Sequential mutation of a nanobody modelled against a MarR family transcriptional regulator from Microbacterium

The target was a DNA-binding MarR family transcriptional regulator from Microbacterium; the sequence used may be a single domain of it. Proteins of this family bind DNA and regulate transcription. The binder was a nanobody of 113 residues. Both chains are numbered sequentially, so binder positions do not follow a standard antibody scheme.

Target sequence: MLDRFTLIAKVLEEAAQIGRELTAGRSRPFGSHHLSRSQLEVLFVIAHAPEPISAGALAGALTVTPGAVTQLVAGLRELGLVEISTPGDDARVRAISLTADARAQVGTFEHDQVARLAPRFDGLRTSELRRLAELLAKRRG

Starting nanobody: DVQLVESGGGLVQPGGSLRLSCAASESPLSYYTMAWYRQGPGEQRELVAVITILGHTSYADSVKGRFTISRDNAKNMVYLLMSNLRPEDTAVYYCNRPNYTPWGQGTQVTVSS

Backbone model:
């Protein structure tokens, strides 16, 4: 029986390997744009949020200043990849989401990533994959 | 090739609601991001709503807050619930995966005052 500390270390090693496999692909999302690493990070944080995300939450998630988020979001909005809404009358409350076009491009990219990496999961049954996804989500709380 | 069949269109009054359905007979829609598009007379087909394989959604500004895209992978179906319909929503509605060439026949939605 491996202790809890060692099991966490094994999970982190496997997560790092999956991360390398994800970045090893040559396709870039939004390939017609030359997006910076920071712009891509912003887009994927927005894409994975269950609801439109505030600029403050985005700044926290990326560990950057609110001013840096504002600049990155403005650039992405100009490219037609994100949109901003202001619930209520307070202009300081901003909700950021992907445009439908950007969402479609994320979907195509993610489909291609799943297809490329599917063989790496051949040793798992569907029930095991479901449980793995559930457990990873549970660790985040 | 996926053969897509859209249904649920019809004639409604402004302010009315309709639910459109998208079915496929030959392959699982669950593998794909799916989208609804619409095309009015003499217009280009426009993207209206998108749903990813994990259920994330996005909408065109013209329909945000009024339309809801959803999927039921067990039934191999994608839906578009349209509420508070306006004459401007009159169009033939199509479902497809983004950037895929074969289109179904679509389903006509007519909103008349």
């Amino acid at each position: 029986m491996l202790d809890r500390f060692t099991l966490i270390a094994k999970v982190l090693e496997e997560a790092a390997q999956i991360g390398r496999e994800l970045t090893a692909g040559r396709s870039r999302p939004f390939g017609s744009h030359h997006l910076s690493r920071s712009q891509l990070e912003v887009l994927f944080v927005i894409a994975h949020a269950p609801e439109p995300i505030s600029a403050g939450a985005l700044a926290g998630a990326l560990t950057v200043t609110p001013g840096a988020v504002t600049q990155l979001v403005a650039g992405l909005r100009e490219l037609g990849l994100v949109e901003i809404s202001t619930p209520g009358d307070d202009a300081r409350v901003r909700a950021i989401s992907l445009t439908a076009d950007a969402r479609a491009q994320v979907g195509t990219f993610e489909h291609d990533q799943v297809a490329r990496l599917a063989p790496r999961f051949d040793g798992l049954r569907t029930s095991e994959l479901r449980r793995l996804a559930e457990l990873l989500a549970k660790r985040r709380g | 090739d996926v053969q897509l069949v859209e249904s649920g269109g019809g004639l409604v009054q402004p302010g009315g609601s309709l639910r459109l359905s998208c079915a496929a007979s030959e392959s699982p829609l669950s593998y794909y991001t799916m989208a609804w598009y619409r095309q009015g007379p003499g217009e280009q087909r426009e993207l209206v709503a998108v749903i990813t394989i994990l259920g994330h959604t996005s909408y065109a500004d013209s329909v945000k807050g009024r339309f809801t895209i959803s999927r039921d992978n067990a039934k191999n179906m994608v839906y578009l619930l349209m509420s508070n319909l306006r004459p401007e929503d009159t169009a033939v509605y199509y479902c497809n995966r983004p950037n895929y060439t074969p289109w179904g026949q679509g389903t006509q939605v007519t909103v008349s005052s």

All structures here, and every gain, loss or neutral result, are computed estimates, not measurements. Whether any of these designs really binds is unknown.

In the starting model, the nanobody sat on a mainly helical surface of the target. From CDR1, the backbone of Tyr31 hydrogen-bonded to target His111, Tyr32 lay against the same histidine, and Thr33 rested on target Gly107. From CDR2, Val50 was packed among target Ala100, Arg103 and Ala104, while Thr52 touched Arg103 and His56 touched His48 and Arg103. The side chain of Ser58 hydrogen-bonded to Arg103 and to the backbone of target Leu98. CDR3 contributed Pro98, against Ala104. In the framework, Leu47 met Ala100 and Lys64 formed a salt bridge with target Glu83, although the binder's Asp61 placed a second negative charge near that glutamate. This design was the first baseline, and each round was compared with the baseline then in force.

Round 1. What happened to predicted binding with p.Thr52Ser in CDR2 and p.Tyr100Ile in CDR3 was that it went up, by a clear margin. The double mutant became the baseline. Thr52 had packed on target Arg103, and Ser52 made no steady contact in its place. Residue 100 had no lasting target contact as either tyrosine or isoleucine. The contacts therefore do not explain the gain, and it cannot be assigned to either mutation.

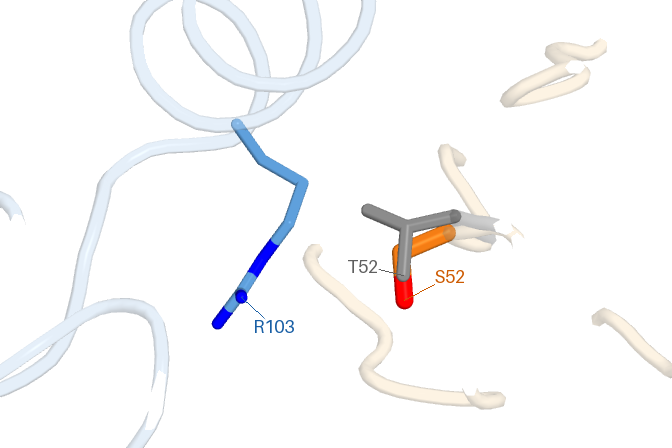
Close-up of p.Thr52Ser, with the old side chain in gray, the new one in orange and target Arg103 in blue. Only one of the repeated predictions is pictured each time, with dashes for its possible hydrogen bonds; the text follows the consensus of the predictions, so the two can differ.

Round 2. The pair p.Tyr31Glu in CDR1 and p.Val50Ile in CDR2 greatly weakened predicted binding, and the baseline was kept. Tyr31 had given a backbone hydrogen bond to target His111, and Val50 had packed on Ala100, Arg103 and Ala104. The double mutant had no placement reliable enough to show what replaced those contacts. One change swapped an aromatic side chain for an acid and the other enlarged a buried aliphatic one, so this round alone could not separate their effects.

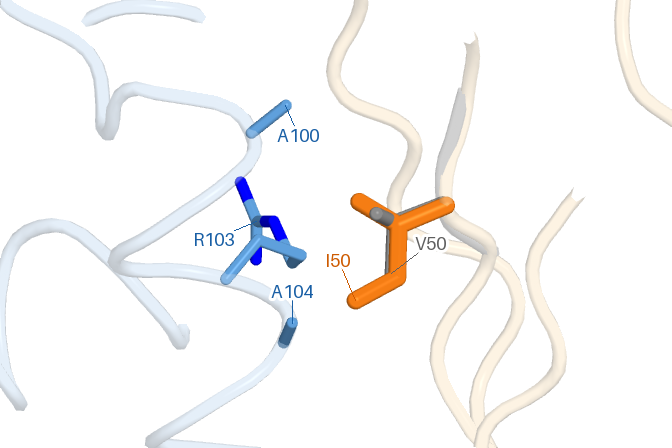
Close-up of p.Val50Ile laid onto the earlier design's pose, with target Ala100, Arg103 and Ala104.

Round 3. With p.Tyr31Asp in place, predicted binding fell sharply, and the baseline did not change. This was a single mutation in CDR1, at the residue whose backbone hydrogen-bonded to target His111. No trustworthy pose was obtained for Asp31. Because the recorded bond came from the backbone, it does not show directly why the side chain mattered. The loss of a large aromatic group may have contributed, but that is an inference.

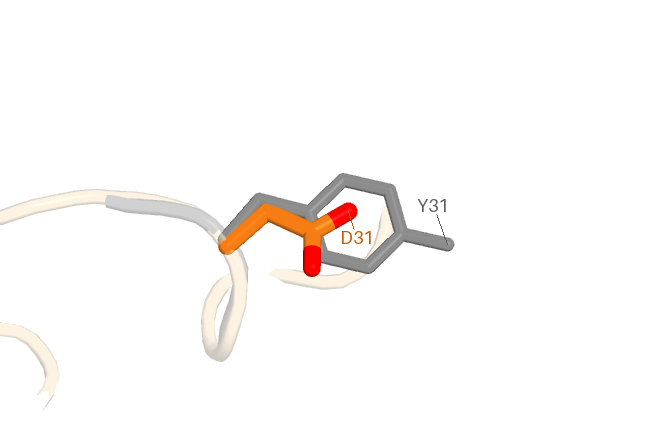
Close-up of p.Tyr31Asp laid onto the earlier design's pose, with no target residue close enough to be drawn.

Round 4. The predicted binding outcome for p.Ser58Lys and p.Tyr59Phe, neighbors in CDR2, was a large loss against the baseline, which stayed in force. Ser58 had hydrogen-bonded through its side chain to Arg103 and to the backbone of Leu98, and had also packed on Ala100 and Arg103. Tyr59 had only grazed Ala100. The new arrangement could not be modelled with confidence. Lysine would bring bulk and a positive charge close to the positively charged Arg103, a plausible source of trouble, although the pair did not isolate it.

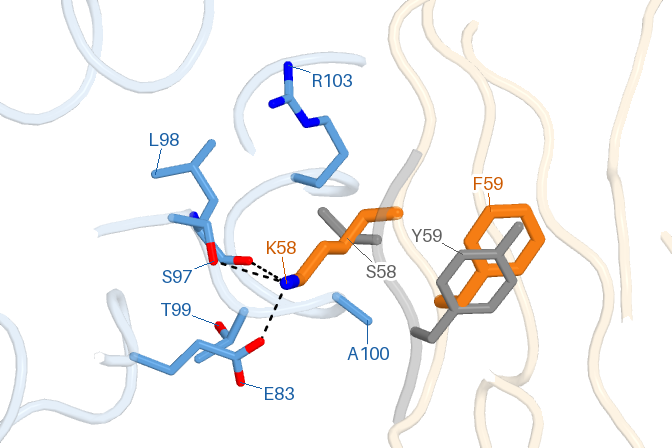
Close-up of p.Ser58Lys and p.Tyr59Phe, with target Glu83, Ser97, Leu98, Thr99, Ala100 and Arg103.

Round 5. What happened to predicted binding with p.His56Asn in CDR2 was that it stayed about level. The mutation was not carried forward. In the baseline, His56 packed on target His48 and Arg103, and its side chain hydrogen-bonded to the backbone of Ala49. Asn56 gave up that packing but hydrogen-bonded to the backbone of Ala47 instead. One polar contact replacing another may account for the small net effect.

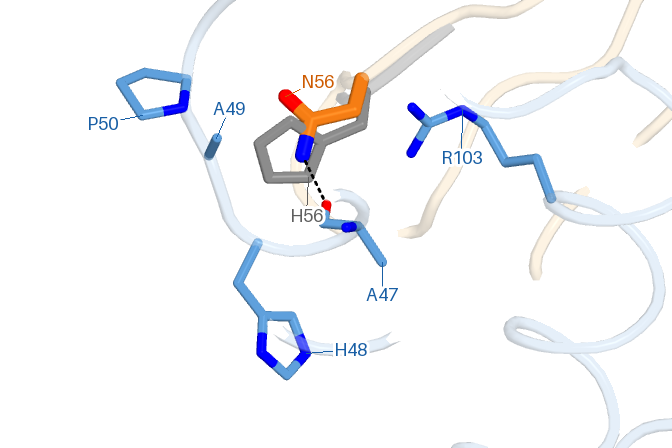
Close-up of p.His56Asn, with target Ala47, His48, Ala49, Pro50 and Arg103.

Round 6. The single CDR2 mutation p.Ser58Arg weakened predicted binding severely, so the baseline was retained. It replaced the small serine that bonded to Arg103 and the Leu98 backbone, and no dependable pose showed where the arginine went. As with lysine, the likely problem was a long, positively charged side chain introduced beside Arg103. Here the loss belonged to position 58 alone.

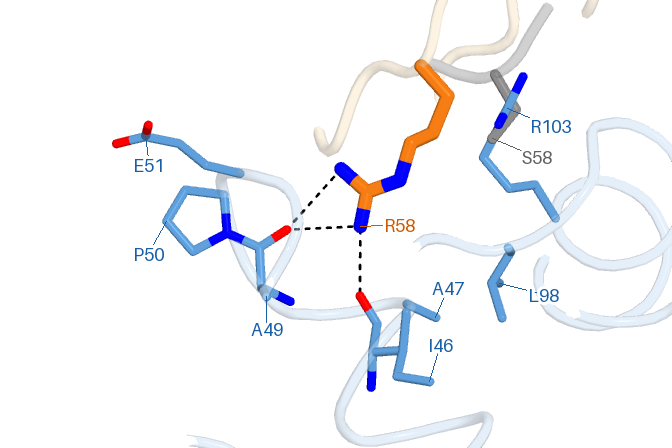
Close-up of p.Ser58Arg, with target Ile46, Ala47, Ala49, Pro50, Glu51, Leu98 and Arg103.

Round 7. With p.Asn99Gly in place, in CDR3, predicted binding rose clearly, and the mutant became the baseline. Neither Asn99 nor Gly99 held a steady contact with the target. Elsewhere, His56 lost its packing on Arg103, which would not by itself suggest a gain. The contacts leave this improvement unexplained.

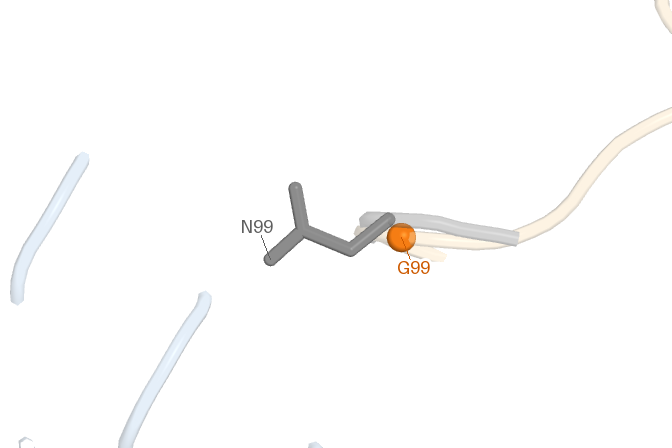
Close-up of p.Asn99Gly, with no target residue close enough to be drawn.

Round 8. The predicted binding outcome for p.Tyr59Leu in CDR2, with the baseline as the point of comparison, was a wash, and the mutation was not adopted. Tyr59 had made only slight contact with target Glu83 and Ala100; Leu59 kept a slight contact with Ala100. A side chain at the margin of the interface had little to lose, which fits the neutral estimate.

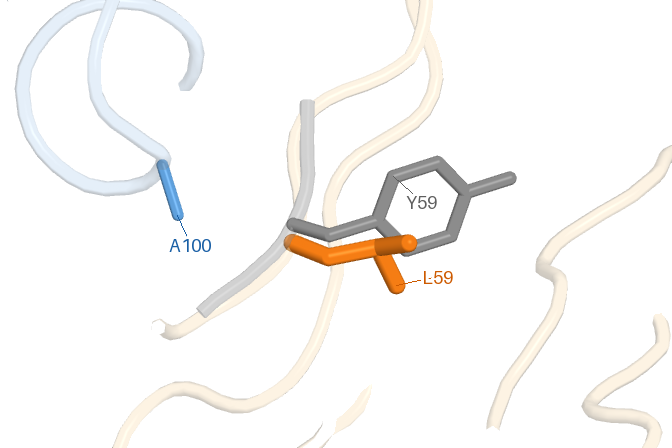
Close-up of p.Tyr59Leu, with target Ala100.

Round 9. What happened to predicted binding with p.Leu54Gly in CDR2 was that it went down, by a clear but not extreme amount. The baseline stood. Neither leucine nor glycine had a steady target contact at position 54, so the model gave no direct reason for the loss.

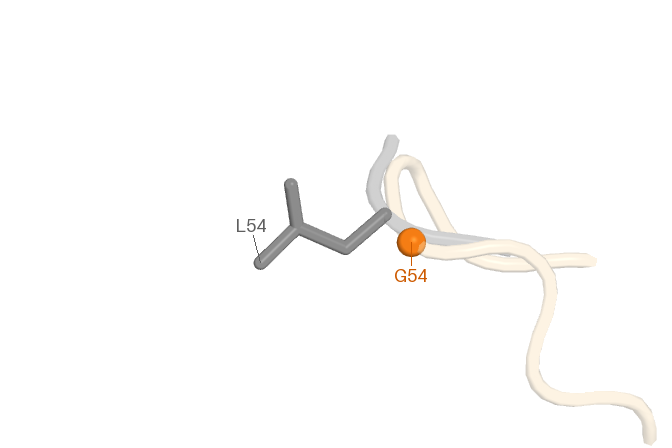
Close-up of p.Leu54Gly, with no target residue close enough to be drawn.

Round 10. The mutation p.Val50Ile, now made alone, weakened predicted binding greatly, and the baseline was unchanged. Val50 packed on Ala100, Arg103 and Ala104, while Ile50 had no reliable pose. Isoleucine is just as hydrophobic but slightly larger, so limited space is a reasonable inference. The result also showed that this change was costly without any mutation at Tyr31.

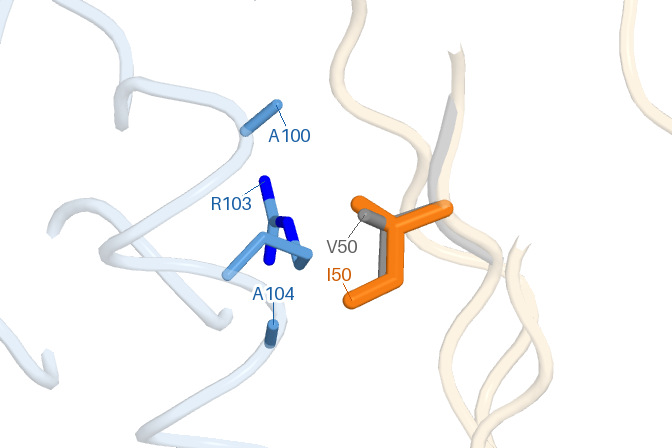
Close-up of p.Val50Ile laid onto the earlier design's pose, with target Ala100, Arg103 and Ala104.

Round 11. With p.Tyr31Arg in CDR1, p.Thr57Ser and p.Ser58Asn in CDR2, and p.Arg97Val in CDR3 in place, predicted binding fell, and the baseline was kept. The backbone bond from residue 31 to His111 disappeared, leaving Arg31 only brushing that histidine. Thr57 and Arg97 had lightly touched Arg103 and His111 respectively, and their replacements made no steady contact. Asn58, by contrast, preserved both hydrogen bonds of Ser58 and added packing on Leu98, and His56 regained packing on Arg103. Weaker contact with His111 may have contributed, but four simultaneous changes prevent a firm assignment.

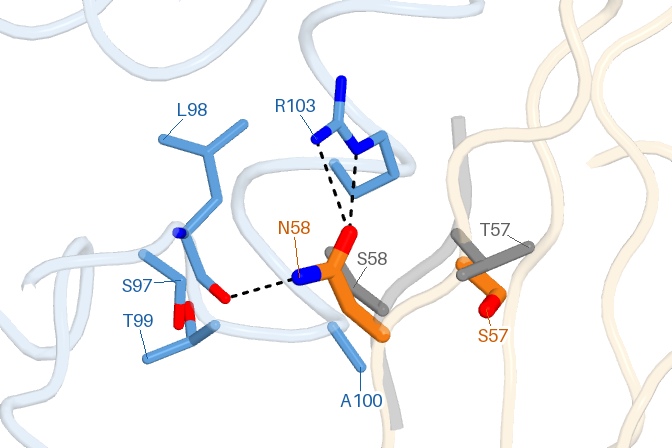
Close-up of p.Ser58Asn and p.Thr57Ser, with target Ser97, Leu98, Thr99, Ala100 and Arg103.

Round 12. The predicted binding outcome for p.Leu54Gly, p.His56Gly and p.Tyr59Leu in CDR2 with p.Thr101Pro in CDR3 was a clear gain over the baseline, and the quadruple mutant replaced it. His56 had packed on target His48; Gly56 only skimmed Ala49, Pro50 and Arg103. Gly54 lightly touched His48 and Pro50, Leu59 still grazed Ala100, and residue 101 had no steady contact before or after. New hydrogen bonds appeared elsewhere: from the backbones of Thr33 and Pro98 to His111, and from Ser52 to Arg103. These may underlie the gain, but no single mutation can be credited. p.Leu54Gly had been unfavorable alone and p.Tyr59Leu neutral, so the benefit depended on the other changes or on the combination.

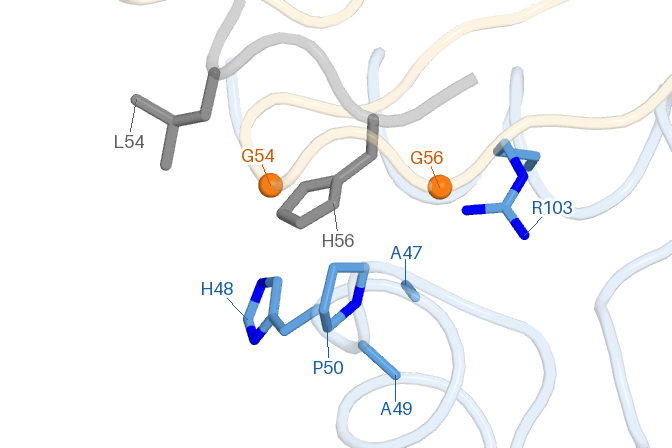
Close-up of p.His56Gly and p.Leu54Gly, with target Ala47, His48, Ala49, Pro50 and Arg103.

Round 13. What happened to predicted binding with p.Tyr32Ser and p.Thr33Tyr in CDR1 and p.Gly56Leu and p.Thr57Trp in CDR2 was that it went down, and the baseline held. Ser32 lost the packing of Tyr32 on His111. Tyr33 gained contacts with Arg103 and Val106 and a hydrogen bond to Glu110, but the backbone bond from residue 33 to His111 was lost. Leu56 packed on His48 and Pro50, while Trp57 touched Arg103 no more firmly than threonine had. The bonds from Ser52 to Arg103 and from the Pro98 backbone to His111 also vanished. The added bulk apparently did not make up for these losses, though the responsible mutation remains unknown.

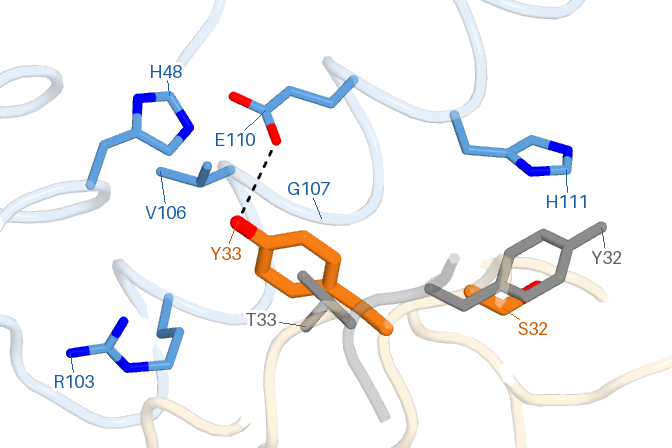
Close-up of p.Thr33Tyr and p.Tyr32Ser, with target His48, Arg103, Val106, Gly107, Glu110 and His111.

Round 14. The CDR2 mutation p.Gly54Val weakened predicted binding, and the baseline was retained. Gly54 had merely brushed target His48 and Pro50, whereas Val54 packed on both. At the same time, Ser52 lost its hydrogen bond to Arg103. The extra hydrophobic contact may have been worth less than the polar one that disappeared.

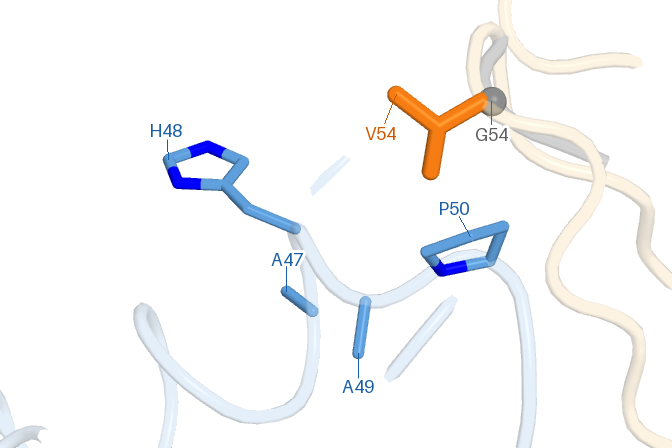
Close-up of p.Gly54Val, with target Ala47, His48, Ala49 and Pro50.

Round 15. With p.Ser30Asp in place, in CDR1, predicted binding stayed about level, and the mutation was not taken up. Neither serine nor aspartate made a steady contact with the target, which is consistent with the added negative charge having little effect.

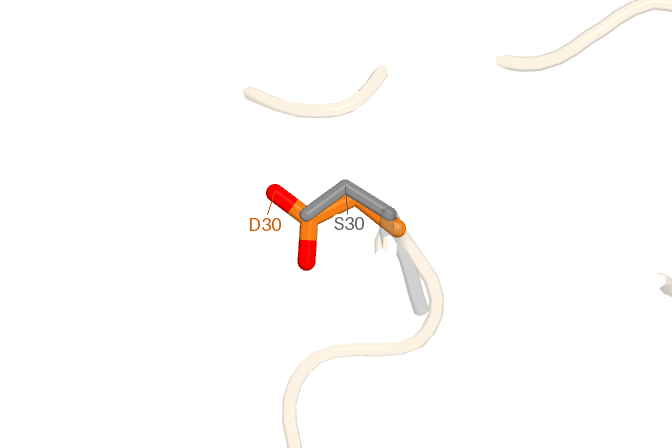
Close-up of p.Ser30Asp, with no target residue close enough to be drawn.

The best design overall was the baseline set in round 12. It carried p.Thr52Ser, p.Leu54Gly, p.His56Gly, p.Tyr59Leu, p.Asn99Gly, p.Tyr100Ile and p.Thr101Pro, and was predicted to bind far better than the starting design. Confidence in its modelled interface was moderate.

Final nanobody: DVQLVESGGGLVQPGGSLRLSCAASESPLSYYTMAWYRQGPGEQRELVAVISIGGGTSLADSVKGRFTISRDNAKNMVYLLMSNLRPEDTAVYYCNRPGIPPWGQGTQVTVSS

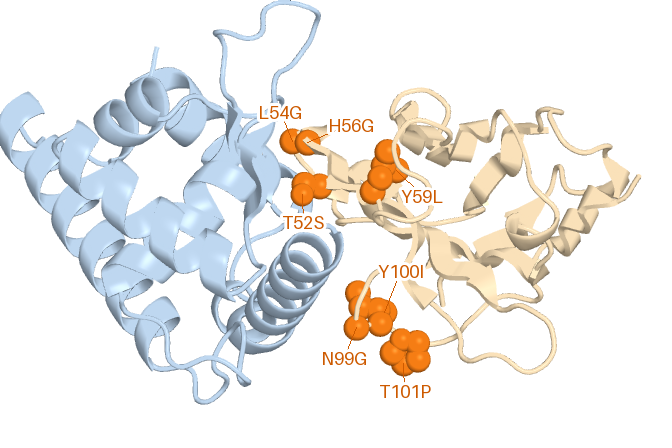
The whole final complex, with the target in pale blue, the binder in pale orange and the side chains that differ from the start as orange spheres.

What this target wants from a binder, as far as the predictions go, is a close fit around Ala100, Arg103 and Ala104, with polar contacts at the edges. Position 50 favored valine; the slightly larger isoleucine was very costly. Position 58 favored a small, polar, uncharged side chain that can bond to Arg103 and the Leu98 backbone. Lysine and arginine there went with large losses, while asparagine kept the contacts but was tested only within a losing group. Ser52 could add a bond to Arg103.

Around His111, the predictions favored keeping Tyr32, together with the backbone bonds from Thr33 and Pro98, although changes at 32 and 33 were never tested singly. Tyr31 was best left alone: aspartate was strongly unfavorable, and glutamate and arginine appeared only in losing combinations. Ile100 also packed on His111 in the final model.

Glycine at 99 was favored without a visible reason. Glycine at 54 depended on context, being unfavorable alone but part of the best combination, where valine then did worse. Positions 30 and 59 tolerated the single changes tried. Lys64 suits the acidic Glu83, whereas Asp61 sits near it with the same charge; neither was varied. Overall, the predictions favor protecting the compact center and its polar bonds over adding bulk or positive charge beside Arg103.